User: The target is a protein-tyrosine-phosphatase from Pseudomonadota: MRAYRPDGPAILFLCLGNICRSPLAEAAARVAFANAGISATLDSAGTGDWHVGRPPDRRAQAEARRRGTDISDLRGRQLAAEDFYRFDLILAADANNLREARALAPSDATARLRLMLDLVPGRRGESVTDPYYGADDGFAETWADVSAVAAALVAERSSG

The starting design is a 77-residue minibinder: SEEREELRRLKEELMDLLRRGASDEEIMEALRRFMELYKKFSWEDDAMDQFEEVNKEMRRRFGEEEAARRMSRYHPP

In silico complex, binder last:
Amino acid sequence: MRAYRPDGPAILFLCLGNICRSPLAEAAARVAFANAGISATLDSAGTGDWHVGRPPDRRAQAEARRRGTDISDLRGRQLAAEDFYRFDLILAADANNLREARALAPSDATARLRLMLDLVPGRRGESVTDPYYGADDGFAETWADVSAVAAALVAERSSG
Amino acid sequence: SEEREELRRLKEELMDLLRRGASDEEIMEALRRFMELYKKFSWEDDAMDQFEEVNKEMRRRFGEEEAARRMSRYHPP
Repeated sequence: MRAYRPDGPAILFLCLGNICRSPLAEAAARVAFANAGISATLDSAGTGDWHVGRPPDRRAQAEARRRGTDISDLRGRQLAAEDFYRFDLILAADANNLREARALAPSDATARLRLMLDLVPGRRGESVTDPYYGADDGFAETWADVSAVAAALVAERSSG
Repeated sequence: SEEREELRRLKEELMDLLRRGASDEEIMEALRRFMELYKKFSWEDDAMDQFEEVNKEMRRRFGEEEAARRMSRYHPP
């Protein structure tokens, strides 16, 4: 049974470490929803635990700043069972993240679990590539991907 | 600190091995030692600078895809 949310949708962005992809996805969504005048509850988490309590990767912070947003106050946290009730939608960056989330989900979970790029026309089944070991321009590519996801979320909210 | 100085020493050893074309076995052992200590300081700018030097040189030696596979063996991204 889906709970009514008076403040708009609750969306959790999920990646492995919660320091690169999911903080950028959260930031892109905050910008897109604000620009559209749509209220939402937005957060991010990781399937792993080794960056819990840490700020986003400094390269992710730099990319967000180039795009006009500050993510330096975000802290890594691990996906937990309560997230499957607190959020309407949990959006995984890649197939491994999605598999991990499904394995953790309680049998009565109310959140829908999808790949981020499943929302983007022509990108179903694709993963947002982890930029951590790539060249520095990989963060701009991550931003492009998560911005497309954010635009798709706004479009879905606006339809019907 | 003593561990931060050790990190610099491990970084320099690894960089020397990479630049002179040492065997994969030598590089991977030095990489393991560097990455295992690096993760204790991975939020600090100085350690991150060293990581970026290593990552760039690993990509030069092995290409982007293979370097990522080797680096992530000891430190999940």

Where do they meet?

Expert: Mostly at the target's loops, around Leu16, from Trp50 to Asp57 and from Asp130 to Ala135, and at its helical Arg58 and Arg59. The site offers aromatic rings, backbone hydrogen-bond partners and positive charge. All structures and outcomes here are computed predictions, not measurements.

User: The binder's Tyr38, in helix 2, hydrogen-bonds to target Tyr132. Its Asn55, in helix 3, lies against target Tyr133 and bonds to that backbone. Gain, loss or no change from Y38F/N55Y?

Expert: A predicted loss, so the starting design remains the current lead. Tyr55 keeps the backbone bond, but Phe38 only grazes target Tyr132, and binder His75 loses a hydrogen bond to target Tyr133. The missing hydroxyl may matter, though either substitution could be responsible.

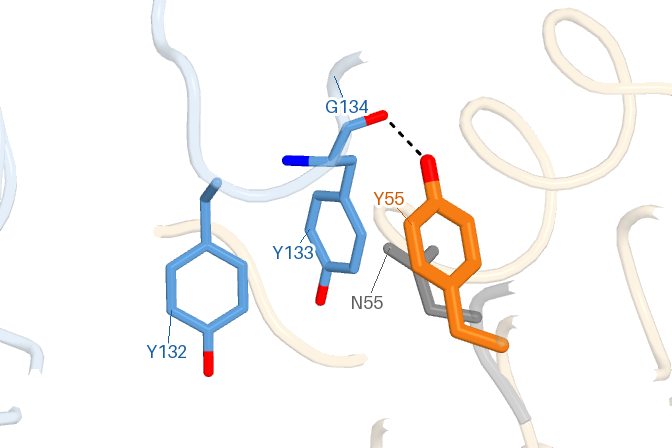
N55Y beside target Tyr132, Tyr133 and Gly134, with the old side chain gray, the new one orange and target residues blue. Only one of the repeated predictions is pictured each time, with dashes for its possible hydrogen bonds; the discussion ignores those that don't recur across predictions.

User: Binder Glu52, in helix 3, forms a salt bridge with target Arg58 but sits near target Asp136. How would binding shift with E52L?

Expert: It is predicted to strengthen, and this mutant becomes the current lead. Leu52 rests against target Arg59. Nonpolar contact and relief from the like charge of Asp136 probably outweigh the lost bridge.

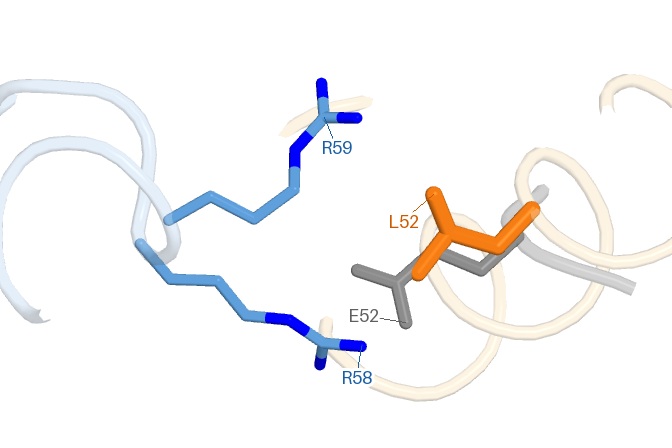
E52L with target Arg58 and Arg59.

User: Pro76, in the binder's tail, touches target Trp50. Is the P76R mutant stronger or weaker than the current lead?

Expert: Neither; predicted binding is about equal, so it is set aside. Arg76 contacts target Leu16 instead, while binder Pro77 leaves that leucine, apparently an even trade.

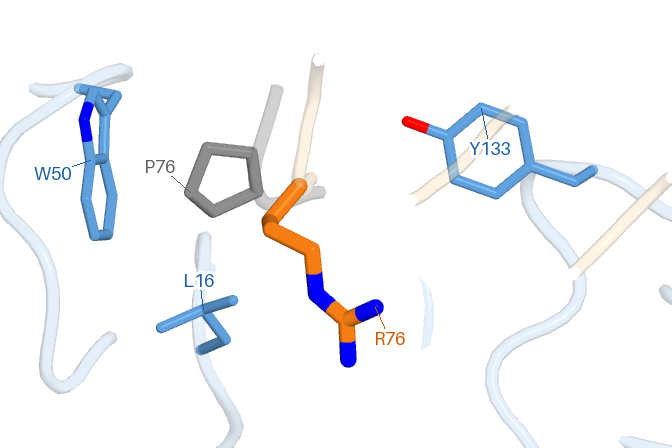
P76R with target Leu16, Trp50 and Tyr133.

User: The binder's own Arg59, in helix 3, lies across target Gly134 and Ala135, and its Ser72, in helix 4, meets target Tyr133. Does R59A/S72Y compromise binding?

Expert: Yes, according to the prediction. Tyr72 still meets target Tyr133, but Ala59 has no lasting contact, and binder His75 leaves target Tyr132. Losing arginine's reach is a plausible cause, though the bulkier Tyr72 may contribute.

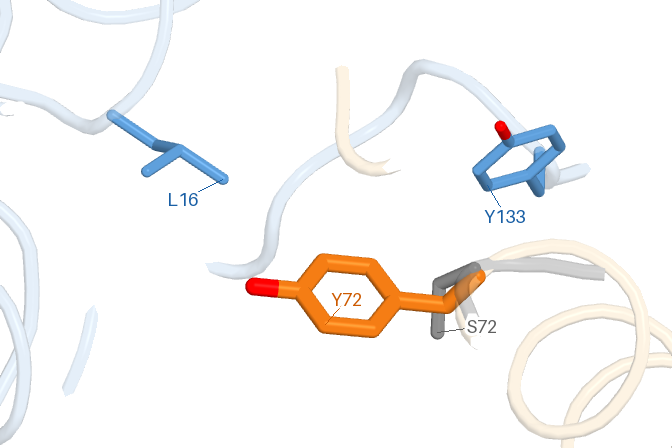
S72Y with target Leu16 and Tyr133.

User: Binder Met48, in helix 3, leans on target Arg58. Is M48E expected to enhance or reduce affinity?

Expert: It is expected to reduce it sharply. Glu48 gains a salt bridge to Arg58 but also approaches target Asp57. That repulsion, plus the cost of stripping water from a carboxylate, likely exceeds the benefit.

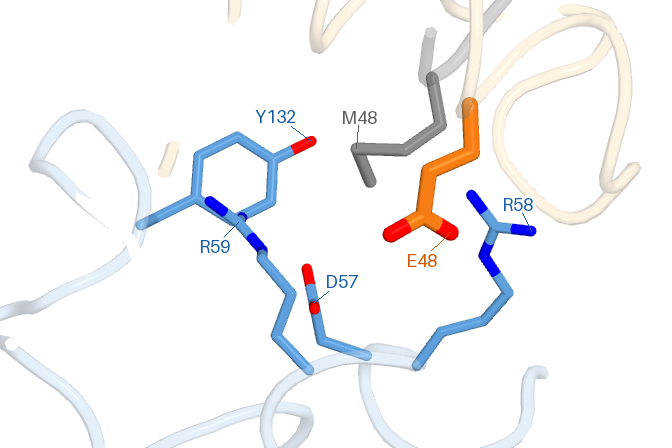
M48E with target Asp57, Arg58, Arg59 and Tyr132.

User: In the same helix, binder Phe51 nestles against target Tyr132 and Tyr133, and binder Leu52 against target Arg59. Which way does affinity move with F51V/L52Y?

Expert: Downward, as modelled. Tyr52 still reaches the arginine, but Val51 has no stable partner, and the binder's Ser72 and His75 lose packing against the target tyrosines. Valine seems too small to replace the ring, although its effect is not isolated.

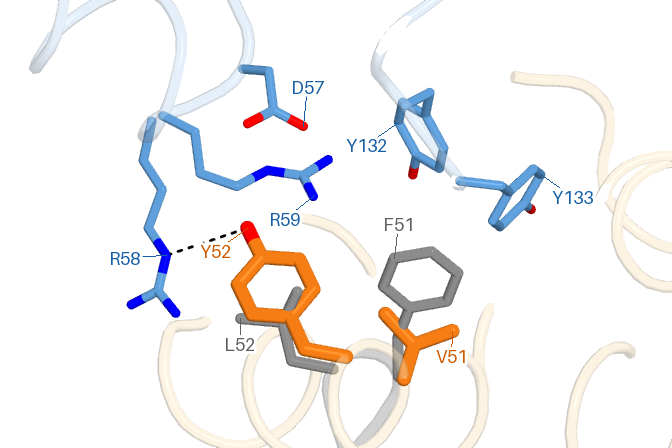
F51V/L52Y with target Arg58, Arg59, Tyr132 and Tyr133.

User: Binder Tyr38 bonds to target Tyr132, while Glu64, in binder helix 4, only brushes target Gly134 and Ala135. Gain, loss or no change from Y38I/E64T?

Expert: A large predicted loss. Ile38 makes no persistent contact, and Thr64 stays marginal. Binder Arg59 gains a bond to the target's Gly134 backbone, without rescuing the mutant. As with Y38F/N55Y, the lost Tyr38 hydrogen bond is a suspect, but neither mutant tests it alone.

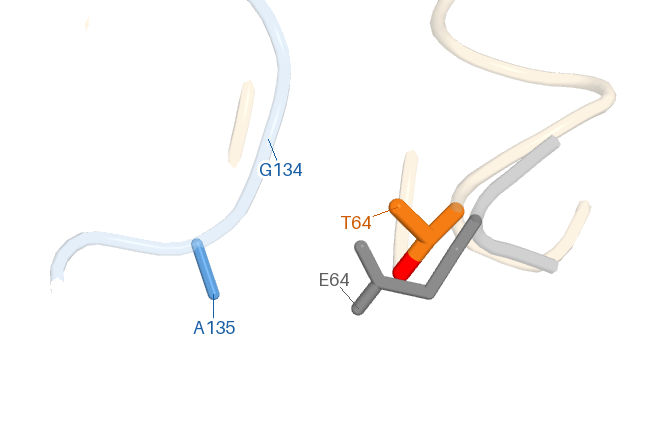
E64T with target Gly134 and Ala135.

User: The binder's terminal Pro77 touches target Leu16, Asp130, Tyr132 and Tyr133. How would binding shift with P77Y?

Expert: It is not expected to shift, so proline stays. Tyr77 lies against target Leu16 and Trp50, and binder His75 loses contact with target Tyr132. The new aromatic contact may offset what is given up.

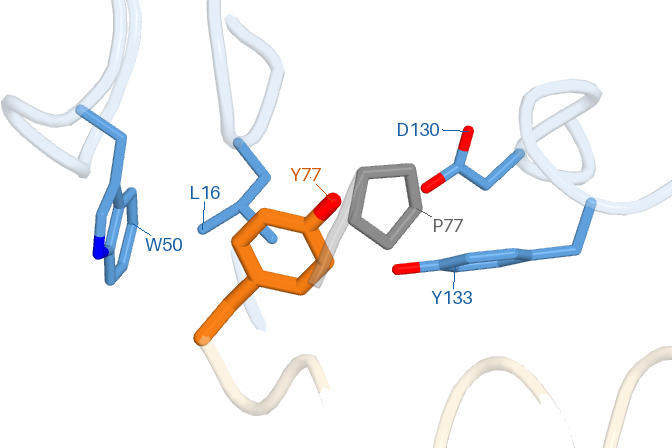
P77Y, with the old binder laid onto the new pose, beside target Leu16, Trp50, Asp130 and Tyr133.

User: Binder Phe51 contacts target Tyr132 and Tyr133, and Met71, in binder helix 4, also meets Tyr133. Is the F51I/M71V mutant stronger or weaker than the current lead?

Expert: Far weaker in the prediction. The binder cannot be placed reliably, so no contacts explain the result. Smaller, branched side chains might undermine the surface that holds Tyr133, or the helices themselves.

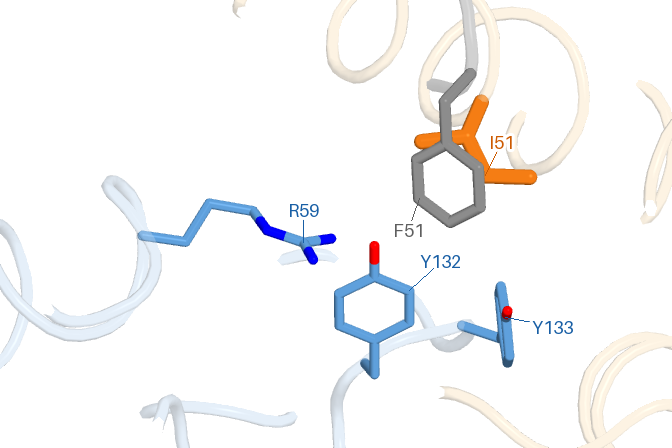
F51I with target Arg59, Tyr132 and Tyr133.

User: Binder Arg59 covers target Gly134 and Ala135. Does R59Q compromise binding?

Expert: Yes, computed binding weakens, even though Gln59 hydrogen-bonds to the target backbone at Tyr133 and Gly134. Arginine's longer side chain, or its positive charge in the neighbourhood of target Asp136, may be worth more than those bonds.

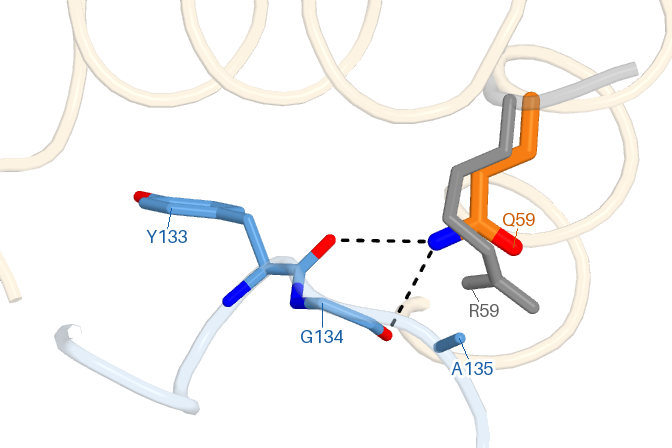
R59Q with target Tyr133, Gly134 and Ala135.

User: Binder Leu52 touches the target's Arg59, and the binder's Arg59 touches target Gly134 and Ala135. Is L52F/R59M expected to enhance or reduce affinity?

Expert: It is expected to reduce it greatly. The modelled complex is too uncertain to interpret contact by contact. The result fits a preference for arginine at binder position 59, but Phe52 could share the blame.

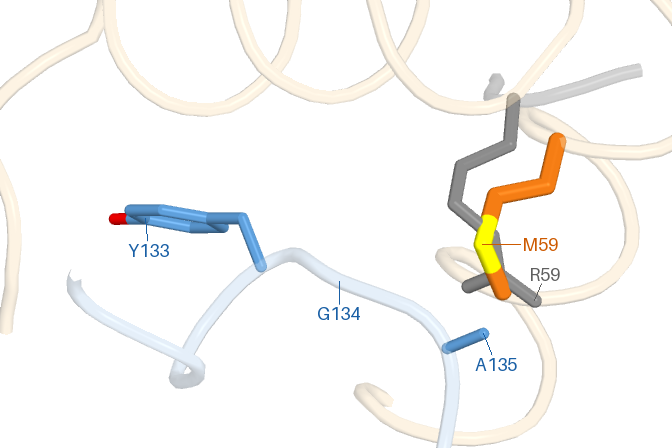
R59M with target Tyr133, Gly134 and Ala135.

User: In the binder's tail, His75 rests on target Tyr132 and hydrogen-bonds to target Tyr133, while Pro76 meets target Trp50. Which way does affinity move with H75Y/P76R?

Expert: Upward in the prediction, making this mutant the current lead, with E52L retained. Tyr75 keeps the Tyr132 contact and the backbone bond to Tyr133, while its side chain now bonds to target His51. The Arg76 backbone bonds to target Trp50. Since P76R alone changes little, tyrosine's longer reach probably drives the gain, though the substitutions may cooperate.

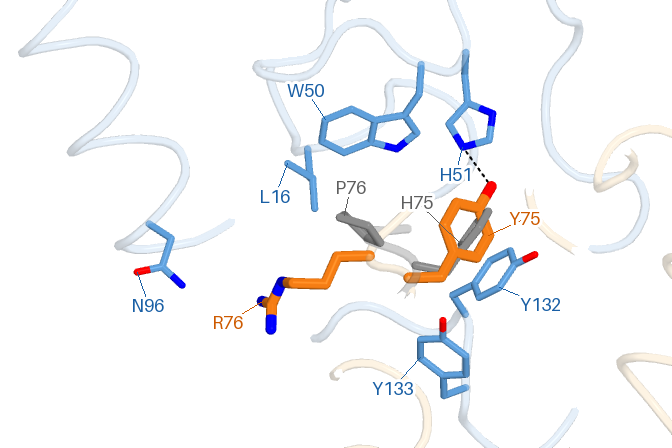
H75Y/P76R with target Leu16, Trp50, His51, Tyr132 and Tyr133.

User: Trp43, in the binder loop between helices 2 and 3, lies against target Arg54. Gain, loss or no change from W43Y?

Expert: Essentially no predicted change, so tryptophan stays. Tyr43 keeps the contact, suggesting that either aromatic face can accommodate this arginine.

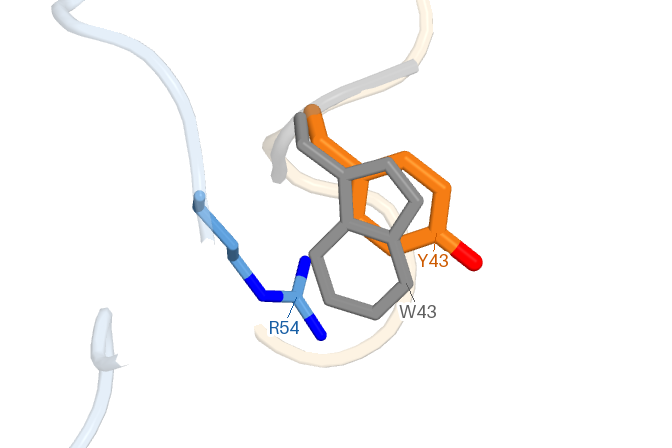
W43Y with target Arg54.

User: Binder Asp45, in helix 3, forms a salt bridge with target Arg58. How would binding shift with D45I?

Expert: It is predicted to weaken severely. Ile45 hardly reaches Arg58, and a new contact between binder Tyr75 and target His51 does not compensate. The charge pair appears to be a major anchor.

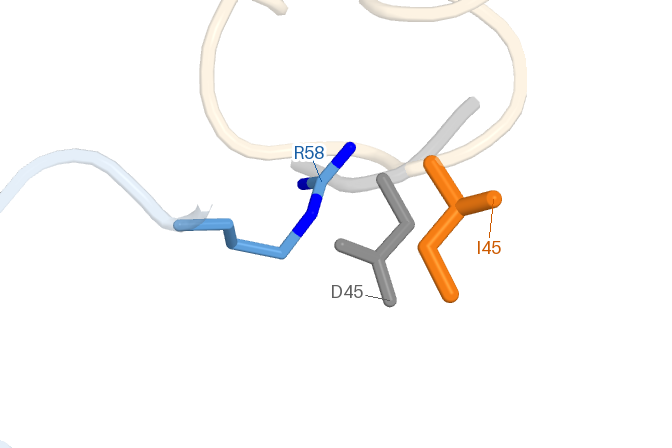
D45I with target Arg58.

User: One helical turn along, binder Asp49 also pairs with target Arg58. Is the D49T mutant stronger or weaker than the current lead?

Expert: Weaker, as computed. Thr49 hydrogen-bonds to Arg58, as does the backbone of binder Asp45, but neutral bonds seem an incomplete replacement for a salt bridge.

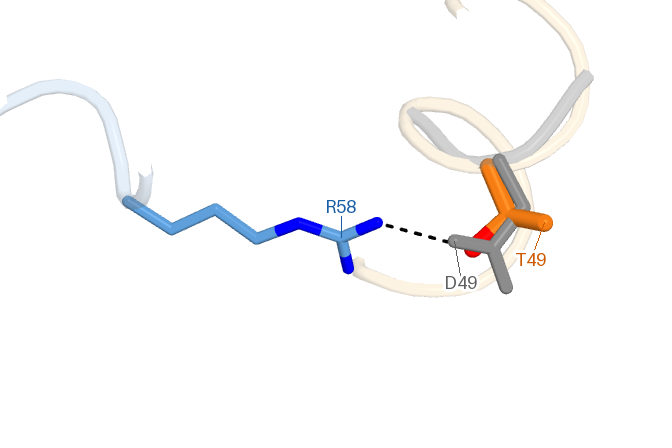
D49T with target Arg58.

User: Ser42, in the binder loop after helix 2, only skims target His51 and Tyr132. Does S42E compromise binding?

Expert: No, it is a predicted improvement and joins the current lead. Glu42 hydrogen-bonds to target Tyr132, and binder Trp43 gains contact with target Ile19 and His51. In the binder's tail, Tyr75 leaves target Tyr132 and Pro77 leaves target His51. A better-seated loop apparently outweighs those losses and the like charge of nearby target Asp57.

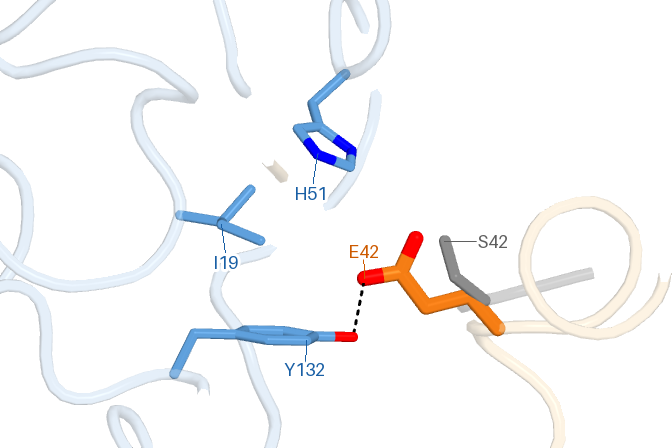
S42E with target Ile19, His51 and Tyr132.

User: Binder Trp43 now sits against target Ile19, His51 and Arg54, and the backbone of binder Arg76 bonds to target Trp50. Is W43Q/R76W expected to enhance or reduce affinity?

Expert: A steep reduction is expected. Gln43 retains only Arg54, while Trp76 keeps the backbone bond and touches target Leu16 and Trp50. Binder Glu42 trades its bond to target Tyr132 for one to His51 and a salt bridge with Arg54. Losing the ring at position 43 is the likelier cause, given that tyrosine is tolerated there, but Trp76 may contribute.

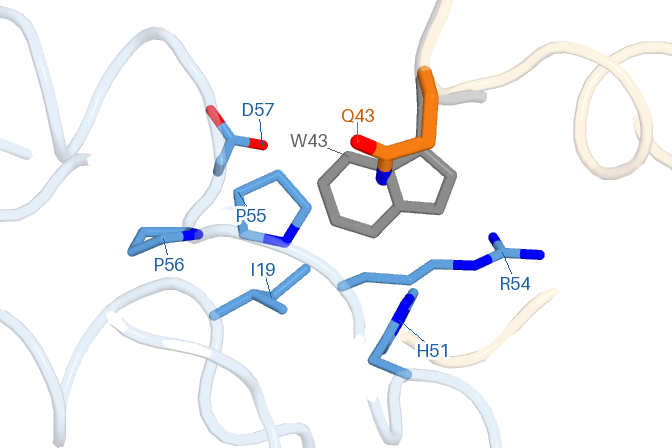
W43Q with target Ile19, His51 and Arg54 through Asp57.

User: Which design is best overall?

Expert: The one carrying S42E/E52L/H75Y/P76R, which has a confidently modelled interface and far better predicted binding than the start: SEEREELRRLKEELMDLLRRGASDEEIMEALRRFMELYKKFEWEDDAMDQFLEVNKEMRRRFGEEEAARRMSRYYRP

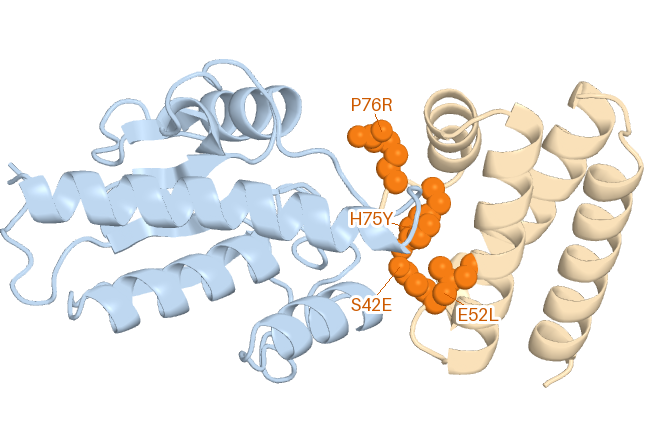
The whole final complex, with the target pale blue, the binder pale orange and side chains that differ from the start as orange spheres.

User: What does this target want from a binder?

Expert: The predictions favor aspartates at binder positions 45 and 49 to hold target Arg58, with nonpolar Met48 and Leu52 alongside. Glutamate at 48 or 52 fares worse despite forming a salt bridge, probably because target aspartates lie close. It does suit binder position 42, where it reaches target Tyr132.

Around target Tyr132 and Tyr133, they favor keeping the binder's Tyr38, Phe51, Asn55, Met71 and Ser72, although that evidence comes from paired substitutions. They also favor arginine at binder position 59, an aromatic ring at 43 against target Arg54, and tyrosine at 75 to reach target His51, seen here together with Arg76. Tail positions 76 and 77 tolerate some change.

The changes to avoid, on these predictions, are removing the aspartates that face target Arg58, shrinking the side chains around the target's tyrosines, and giving up the binder's Arg59, even in exchange for new hydrogen bonds.